# Designing a Minibinder Against a MarR-Family Regulator, Swap by Swap

The target is a MarR-family winged helix-turn-helix transcriptional regulator from Gammaproteobacteria, or possibly one domain of it. Proteins of this family bind DNA and control the activity of genes. The binder is a minibinder of 88 residues. Everything below, poses and outcomes alike, was computed from modelled complexes; nothing was measured in a lab.

Target sequence: ARLSQKELARLAGVEQPSMAQLLARMERDGLIRREPDPSDGRSSLVSLSEDALARIDPARAILLRGDQEALAGFDAADIDRLTVLLH

Starting design: SSSSEEREEEFFLIMLVLFLQYIERNGGKLDPESPEFRKLLEEIRRKAREAGLPVDSKKFKFKVLEALPLLFPGYEEEYEKYREKLEQ

The predicted pose of the binder on its target:
């Protein structure tokens, strides 16, 4: 997916100056790439980098797991401790 | 479907933005018990629902906390502090 900075700020609920700073950090960290918007030469389109997409794949798998599968890596004591601390 | 895949990619881009904003506002610290993190989690849940991801799990918070180190490997120390708290 490719989104303008303005559209991404709207979707995330983030003010434009803050979004500009966040995107600069994300680009420096290799999480996104930018390319010129062919429909508006004064703006750019933001997308996830290939490296970021590779890191997202296992994260996506975690978010898609069912509740029983998500608990498979924790024993009953771990689950009880998590429940108390997170209430 | 390519439209489902595009919605998921959009979600992860938004999630990265939201998390980084949270970290910047919280002095580079991750505090999963804080009201600020609870607000972040609810916004992430809302965007995940819009993207068609399962969000009604009672374990959604744990899934997000498990996924974050994979997305942001530079926060391992903060995740370890949280894990140590669970072991007390």
């Amino acid at each position: 997916a490719r989104l303008s900075q303005k559209e991404l700020a709207r979707l995330a609920g983030v003010e434009q100056p803050s979004m500009a700073q966040l995107l600069a950090r994300m680009e420096r960290d290799g999480l996104i790439r930018r390319e010129p918007d062919p429909s508006d030469g004064r703006s750019s389109l933001v997308s996830l980098s290939e490296d970021a997409l590779a890191r997202i794949d296992p994260a996506r798998a975690i978010l898609l797991r069912g509740d029983q599968e998500a608990l498979a890596g924790f024993d009953a004591a771990d689950i009880d401790r998590l429940t108390v601390l997170l209430h | 479907s390519s439209s489902s895949e595009e919605r998921e990619e959009e979600f992860f881009l938004i999630m990265l933005v939201l998390f980084l904003q949270y970290i910047e506002r919280n002095g580079g610290k991750l505090d999963p018990e804080s009201p600020e993190f609870r607000k972040l989690l609810e916004e992430i849940r809302r965007k995940a629902r819009e993207a068609g991801l399962p969000v009604d799990s009672k374990k959604f918070k744990f899934k997000v906390l498990e996924a974050l180190p994979l997305l942001f490997p530079g926060y391992e120390e903060e995740y370890e502090k949280y894990r140590e708290k669970l072991e007390q």

The site on the target is mostly helical, with a short stretch of strand. Much of it is greasy: L8, L11, A12, M19 and M26 in one region, V46 and L48 on the strands, and I56, A59, I62, L63 and L64 further along. Charged residues are scattered around these patches, notably R25, R60 and R65, with D57 and D67 as acidic counterparts.

The starting design lays its long first helix across much of this surface. F11, F12, L13, I14, L16, V17, L18 and L20 supply the greasy contacts, while E8 and E24 form salt bridges with the target's R60 and R25. A loop around L53 to K59 and a third helix, including K63, E66, A67, L70 and L71, cover the rest. Each design below was compared with the incumbent, the best design up to that point.

## Q21→W + L53→T

On the binder's first helix, Q21 lay against the target's V14 and L22. In the loop, L53 touched the target's L64. This design replaced the first with a large aromatic ring and the second with a small polar residue.

Carrying Q21→W + L53→T, the binder was severely impaired in predicted binding relative to the incumbent, which stayed in place. The model could not place the complex with confidence, so there are no new contacts to read. Bulk at 21 and lost grease at 53 are both plausible causes, but the pair cannot be separated.

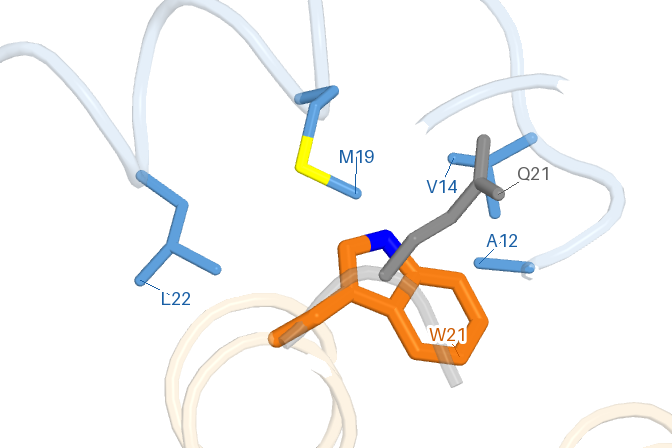
Close-up of Q21→W with target residues V14 and L22 among those drawn; the old side chain is gray, the new one orange and the target's residues blue. The close-ups each come from a single predicted structure, whose polar contacts are dashed; the text goes by what most predictions agree on, which may be fewer bonds.

## L13→R + L18→F

Both positions sit on the binder's first helix. L13 nestled among the target's L8, V46 and L48, and L18 touched A12. The swaps put a positive charge at 13 and a larger, aromatic side chain at 18.

Think of L13→R + L18→F as a drastic downgrade to predicted binding; the incumbent was kept. Again, no trustworthy arrangement of the two proteins emerged. Arginine's charge is probably a poor match for the greasy surroundings of L13, though the share owed to L18→F is unknown.

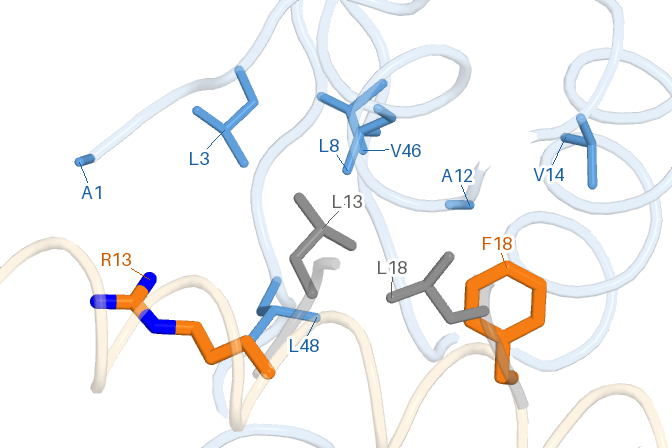
Close-up of L13→R and L18→F, with target residues L8, A12, V46 and L48 among those drawn.

## V17→A

V17, midway along the first helix, touched the target's L8, M19 and M26. Alanine keeps the greasy character but gives up most of the side chain.

V17→A had roughly no effect on predicted binding, and the incumbent stayed. A17 still met M19 but no longer reached L8 or M26. Small contacts shifted elsewhere, including a lost hydrogen bond between the binder's Y75 and the target's R25. The neighboring greasy residues may make up for the smaller side chain.

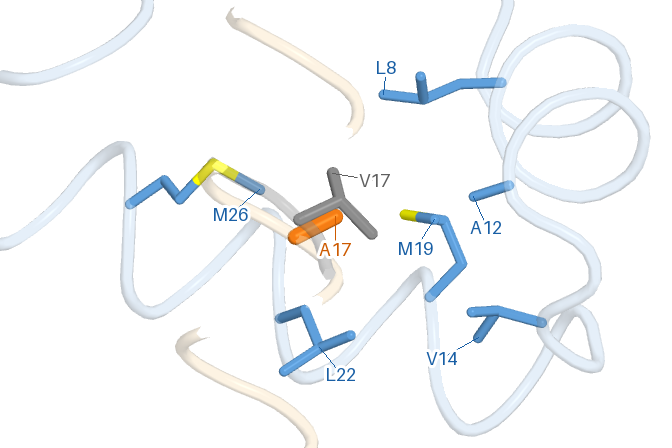
Close-up of V17→A, with target residues L8, M19 and M26 among those drawn.

## K59→V

K59, in the binder's loop, rested against the target's D67 and L71. Valine removes the positive charge and offers a compact greasy side chain instead.

Relative to the incumbent, K59→V seemed to leave predicted complex formation about as it was, so it was not carried forward. V59 kept both neighbors and added the target's L86. Next door, the backbone of K58 gained a hydrogen bond to D67, while L53 lost its contact with L64. Gains and losses may simply have offset one another.

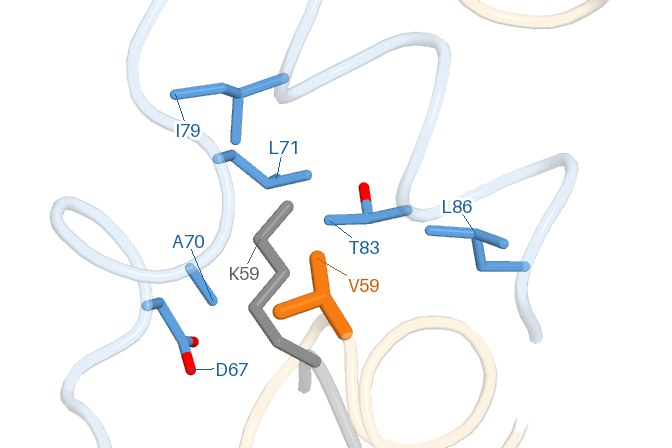
Close-up of K59→V, with target residues D67, L71 and L86 among those drawn.

## F12→P + E66→Y

F12, on the first helix, filled a pocket lined by the target's I56, A59, R60 and L63. E66, on the third helix, touched I62 and formed a salt bridge with R65. Here proline replaced the first and tyrosine the second.

Carrying F12→P + E66→Y, the binder was plainly impaired in predicted binding, and the incumbent held. The binder shifted on the target. P12 kept only I56 and R60, while Y66 met I62 and F74 without the salt bridge. Losing an aromatic ring at 12 and a negative charge at 66 could both hurt, but this pair does not show which mattered more.

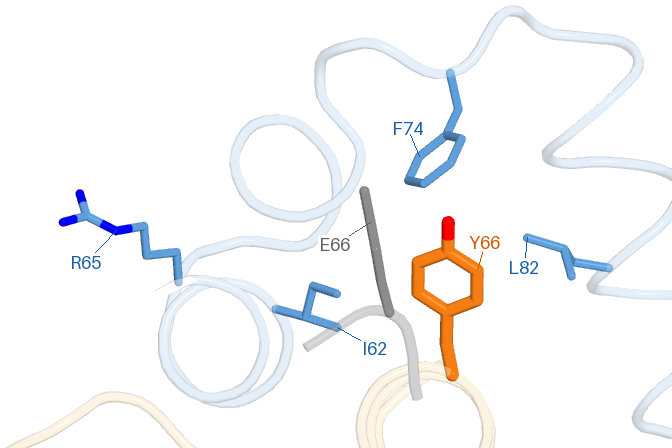
Close-up of E66→Y, with target residues I62, R65 and F74 among those drawn.

## K59→V + L86→E

This design combined the valine at loop position 59 with a change on the binder's fourth helix. There, the binder's L86 touched the target's L82; glutamate swaps that greasy side chain for a negative charge. K59 again started out against D67 and L71.

Think of K59→V + L86→E as a nearly neutral edit for predicted binding; the incumbent was unchanged. V59 again touched D67, L71 and the target's own L86. E86 lost L82, but its backbone formed a hydrogen bond to R81. The binder's L86 probably sits at an edge where one greasy contact counts for little.

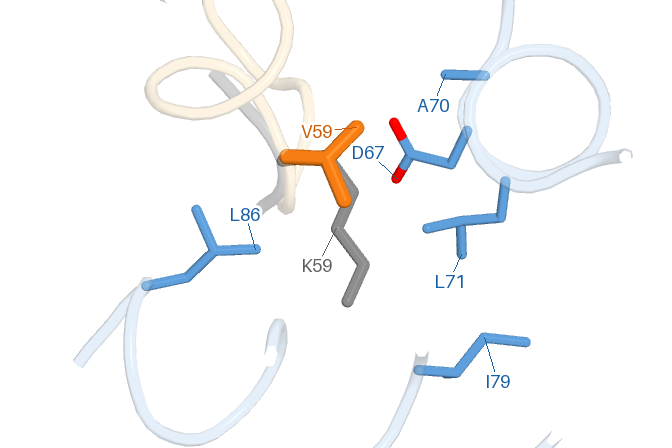
Close-up of K59→V in the design that also carries L86→E, with target residues D67, L71 and L86 among those drawn.

## P54→N

P54 sits in the binder's loop, where it touched the target's L64. Asparagine is polar and lacks proline's rigid ring.

P54→N improved predicted binding, and the design became the new incumbent, so N54 is present in every design that follows. The contacts do not explain the gain: N54 only grazed L64, and K63 lost its contact with I62. An effect on the loop itself is possible, but the modelled interface does not show one.

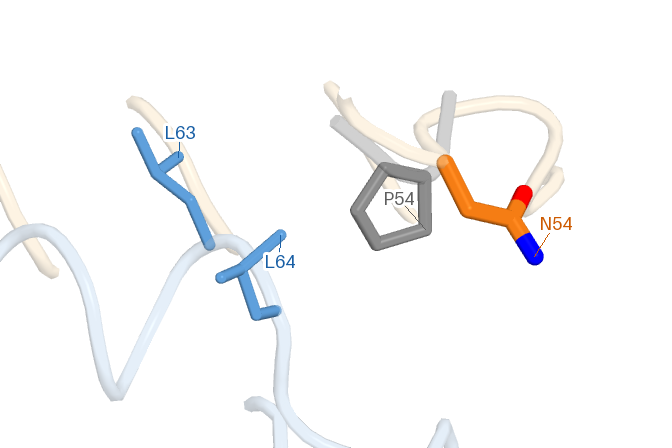
Close-up of P54→N, with target residues L63 and L64 drawn.

## D56→P

D56, two residues further along the same loop, had no lasting contact with the target. Proline removes its negative charge and makes the backbone stiffer.

Relative to the incumbent, D56→P seemed to leave predicted complex formation largely unaffected, and N54 remained the only change carried forward. P56 found L63, and E8 and F12 both gained L64. In exchange, V17, L18 and Q21 each lost a contact on the first helix. That looks like a trade of one set of contacts for another.

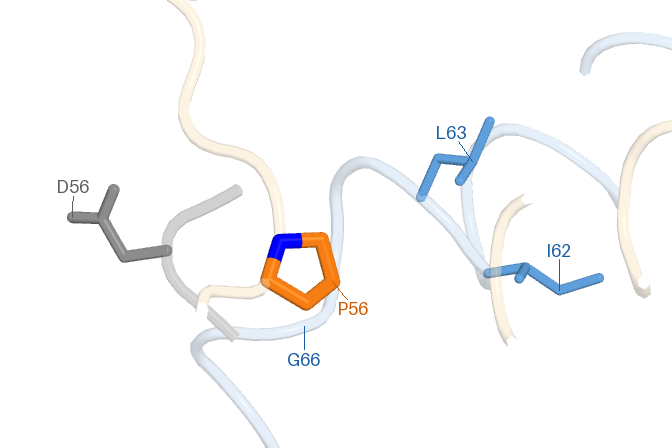
Close-up of D56→P, with the old binder laid onto the new pose and target residues I62, L63 and G66 drawn.

## F12→L + L53→F

F12 faced the target's I56, R60 and L63, and L53 touched L64. Leucine at 12 stays greasy but loses the ring; phenylalanine at 53 adds one.

Carrying F12→L + L53→F, the binder was badly impaired in predicted binding, and the incumbent stayed. The pose moved. L12 kept I56 and picked up L48, losing R60 and L63, while F53 found no stable partner. The salt bridge between E8 and R60 also disappeared. Leucine may fill the space at 12 poorly, but the pair alone cannot assign the damage.

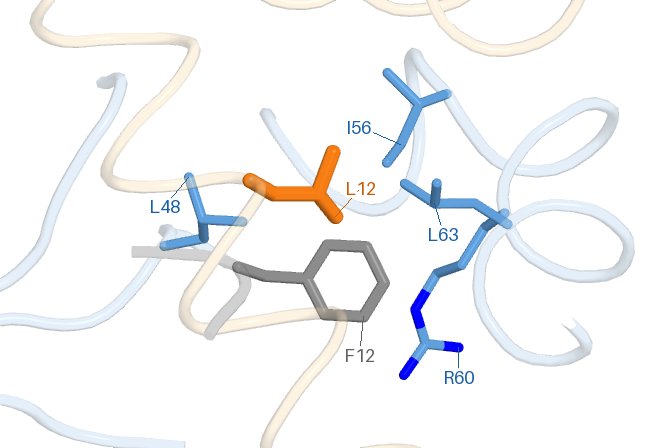
Close-up of F12→L in the design that also carries L53→F, with target residues L48, I56, R60 and L63 drawn.

## F12→L

Here the leucine at 12 stood alone, with L53 left in place. The residue being replaced was the same phenylalanine against I56, R60 and L63.

Think of F12→L as a steep downgrade to predicted binding in its own right; the incumbent was retained. L12 again met only L48 and I56, and the binder shifted. Contacts far from the swap also went, including the salt bridge between E66 and R65. The likely reason is that leucine lacks the size and flat ring that F12 brings to this pocket.

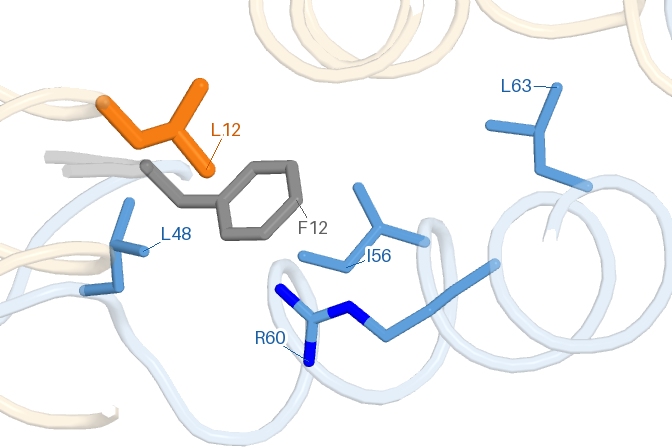
Close-up of F12→L on its own, with target residues L48, I56, R60 and L63 drawn.

## E5→R + L71→F

E5, near the start of the first helix, had no steady contact with the target. L71, on the third helix, touched A59. One swap reversed a charge and the other enlarged a greasy side chain.

E5→R + L71→F improved predicted binding, and both swaps joined N54 in the new incumbent. R5 formed a salt bridge with the target's D57, and F71 reached A52 and R55 as well as A59. Opposite charges and a broader aromatic surface both suit these surroundings, but the two were never tested apart, so neither can claim the gain.

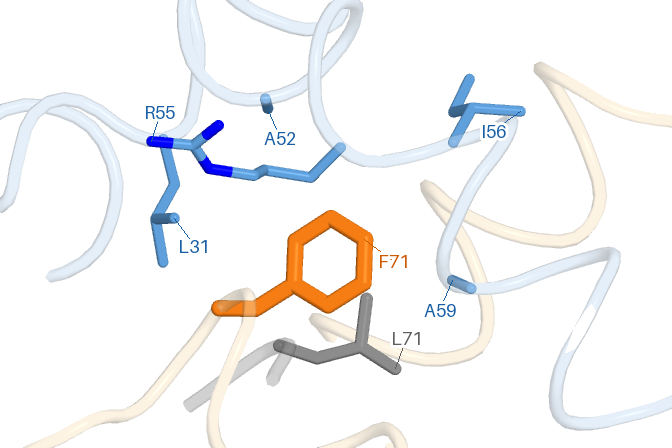
Close-up of L71→F, with target residues A52, R55 and A59 among those drawn.

## L53→W + L70→Y

L53 still touched L64 from the loop. L70, on the third helix, lay against the target's R55, P58 and A59. Both leucines became larger aromatics, and tyrosine also brought a polar hydroxyl.

Relative to the incumbent, L53→W + L70→Y seemed to strongly disfavor predicted complex formation, so neither was kept. W53 had no stable contact, and Y70 held only a faint touch on R55. Both side chains may be too big for their places, though the pair leaves their shares unresolved.

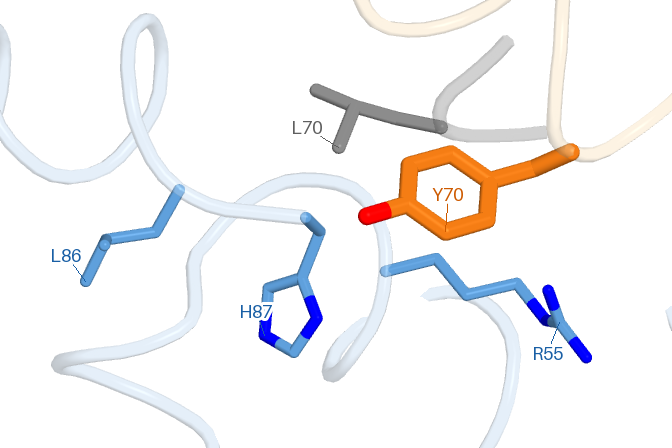
Close-up of L70→Y, with the old binder laid onto the new pose and target residue R55 among those drawn.

## S57→A

S57, in the binder's loop, made only slight contact with the target's D67. Alanine removes its hydroxyl.

Carrying S57→A, the binder was essentially unchanged in predicted binding, and the incumbent stayed. A57 had no steady contact at all. Since the serine was contributing so little, there was probably little to lose.

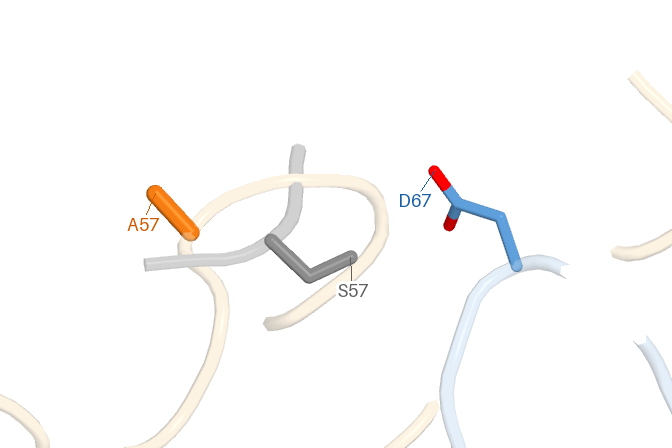
Close-up of S57→A, with target residue D67 drawn.

## E10→D + F62→Y

E10, on the first helix, touched the target's L3 and L11. F62, on the third helix, had no steady partner in the incumbent. Aspartate shortens the acidic side chain, and tyrosine adds a hydroxyl to the ring.

Think of E10→D + F62→Y as close to a neutral edit for predicted binding; the incumbent was not replaced. D10 kept L3 but lost L11, and Y62 still met nothing steadily. Neither position seems to carry much of the interface.

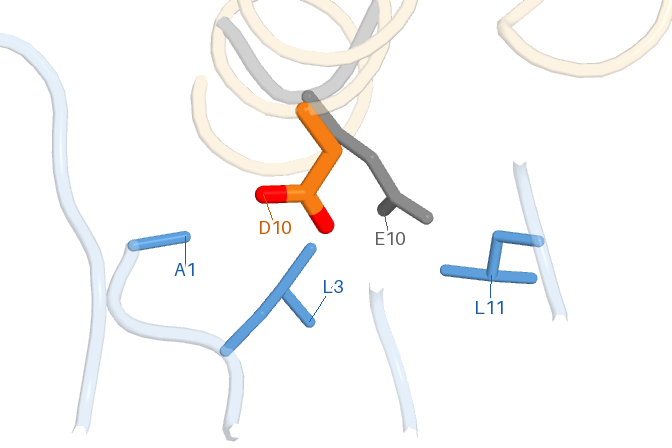
Close-up of E10→D, with target residues L3 and L11 among those drawn.

## F60→Y

F60, where the loop gives way to the third helix, just brushed the target's L63. Tyrosine keeps the ring and adds a polar hydroxyl.

F60→Y weakened predicted binding, and the incumbent remained. Y60 lost the light touch on L63, while E10 gained one on A1. The added polarity may be unwelcome here, but so small a change in contacts does not fully account for the loss.

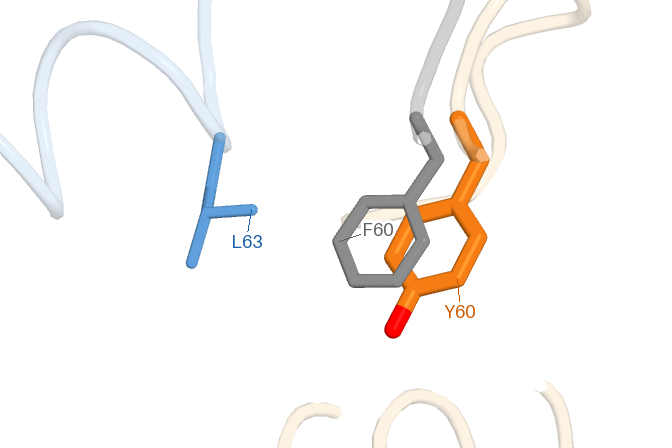
Close-up of F60→Y, with target residue L63 drawn.

## E10→R

Position 10 came up again, with E10 still against L3 and L11. Arginine reverses the charge on a longer side chain.

Relative to the incumbent, E10→R seemed to leave predicted complex formation about level, and E10 stayed. R10 touched the same two leucines, while Q21 lost V14. The sign of the charge appears to matter little beside these greasy neighbors.

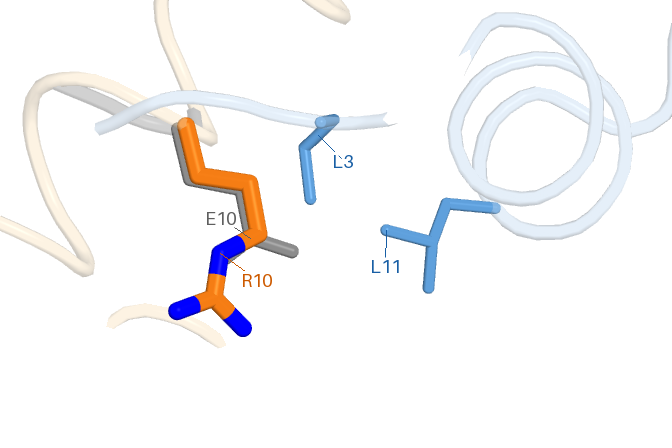
Close-up of E10→R, with target residues L3 and L11 drawn.

## E10→L

This design gave position 10 a greasy side chain in place of the acidic one, facing the same L3 and L11.

Carrying E10→L, the binder was roughly unchanged in predicted binding, and the incumbent was kept. L10 held both leucines, but L13, V17 and L18 each lost a contact along the same helix. Any benefit from a better greasy match may have been cancelled there.

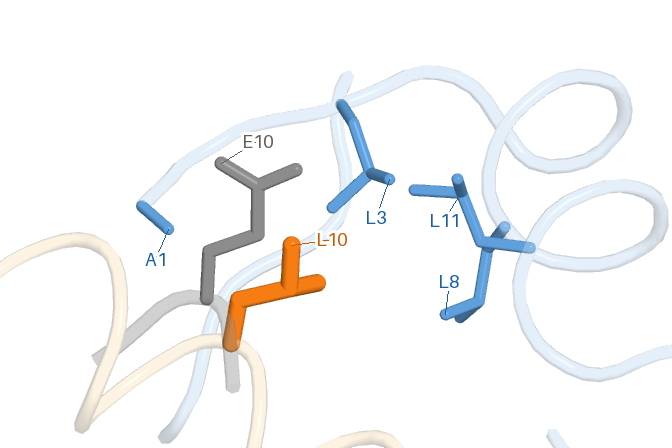
Close-up of E10→L, with target residues L3 and L11 among those drawn.

## The design that came out ahead

The overall best is the starting design plus P54→N, E5→R and L71→F. It is predicted to bind better than the start, with a confident modelled interface.

Final design: SSSSREREEEFFLIMLVLFLQYIERNGGKLDPESPEFRKLLEEIRRKAREAGLNVDSKKFKFKVLEALPLFFPGYEEEYEKYREKLEQ

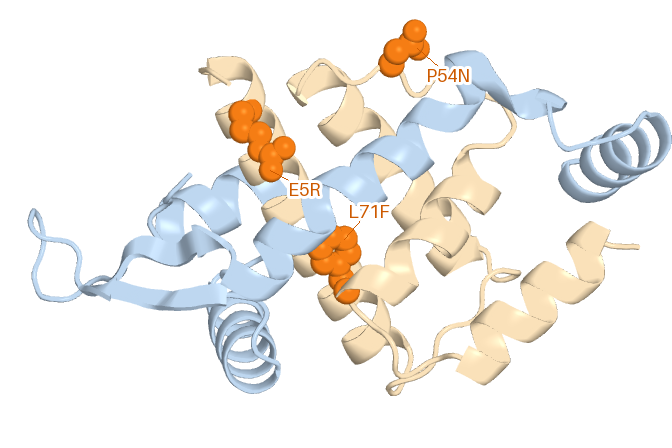
The whole final complex, with the target in pale blue, the binder in pale orange and the side chains that differ from the start shown as orange spheres.

## What this target wants from a binder

The predictions favor a greasy first helix with a phenylalanine at 12, facing I56, A59, R60 and L63. This is the clearest lesson: leucine there was heavily penalized on its own, and proline fared poorly alongside another swap. L13 is best left greasy too, since arginine appeared in a failing pair, though its partner may share the blame. V17 is more forgiving and tolerated alanine.

On the third helix, a broad aromatic at 71 suits the surface around A52, R55 and A59, and a positive residue at 5 can pair with D57. Those two are supported only as a pair. Leucine at 70 and glutamate at 66, which can pair with R65, look worth keeping, but each was changed only alongside another residue. F60 is better without an added hydroxyl.

In the loop, asparagine at 54 is favored for reasons the contacts do not reveal. L53 is safest as leucine: threonine, phenylalanine and tryptophan all appeared in strongly disfavored designs, though never alone. The salt bridges from E8 to R60 and from E24 to R25 suit the target's charges, but neither glutamate was itself swapped.

Positions 10, 56, 57 and 59 tolerated what was tried, leaving room to adjust other properties. The main things to avoid are trimming the ring at 12, placing charge in the greasy center of the first helix, and forcing bulk into positions that leucine already fills.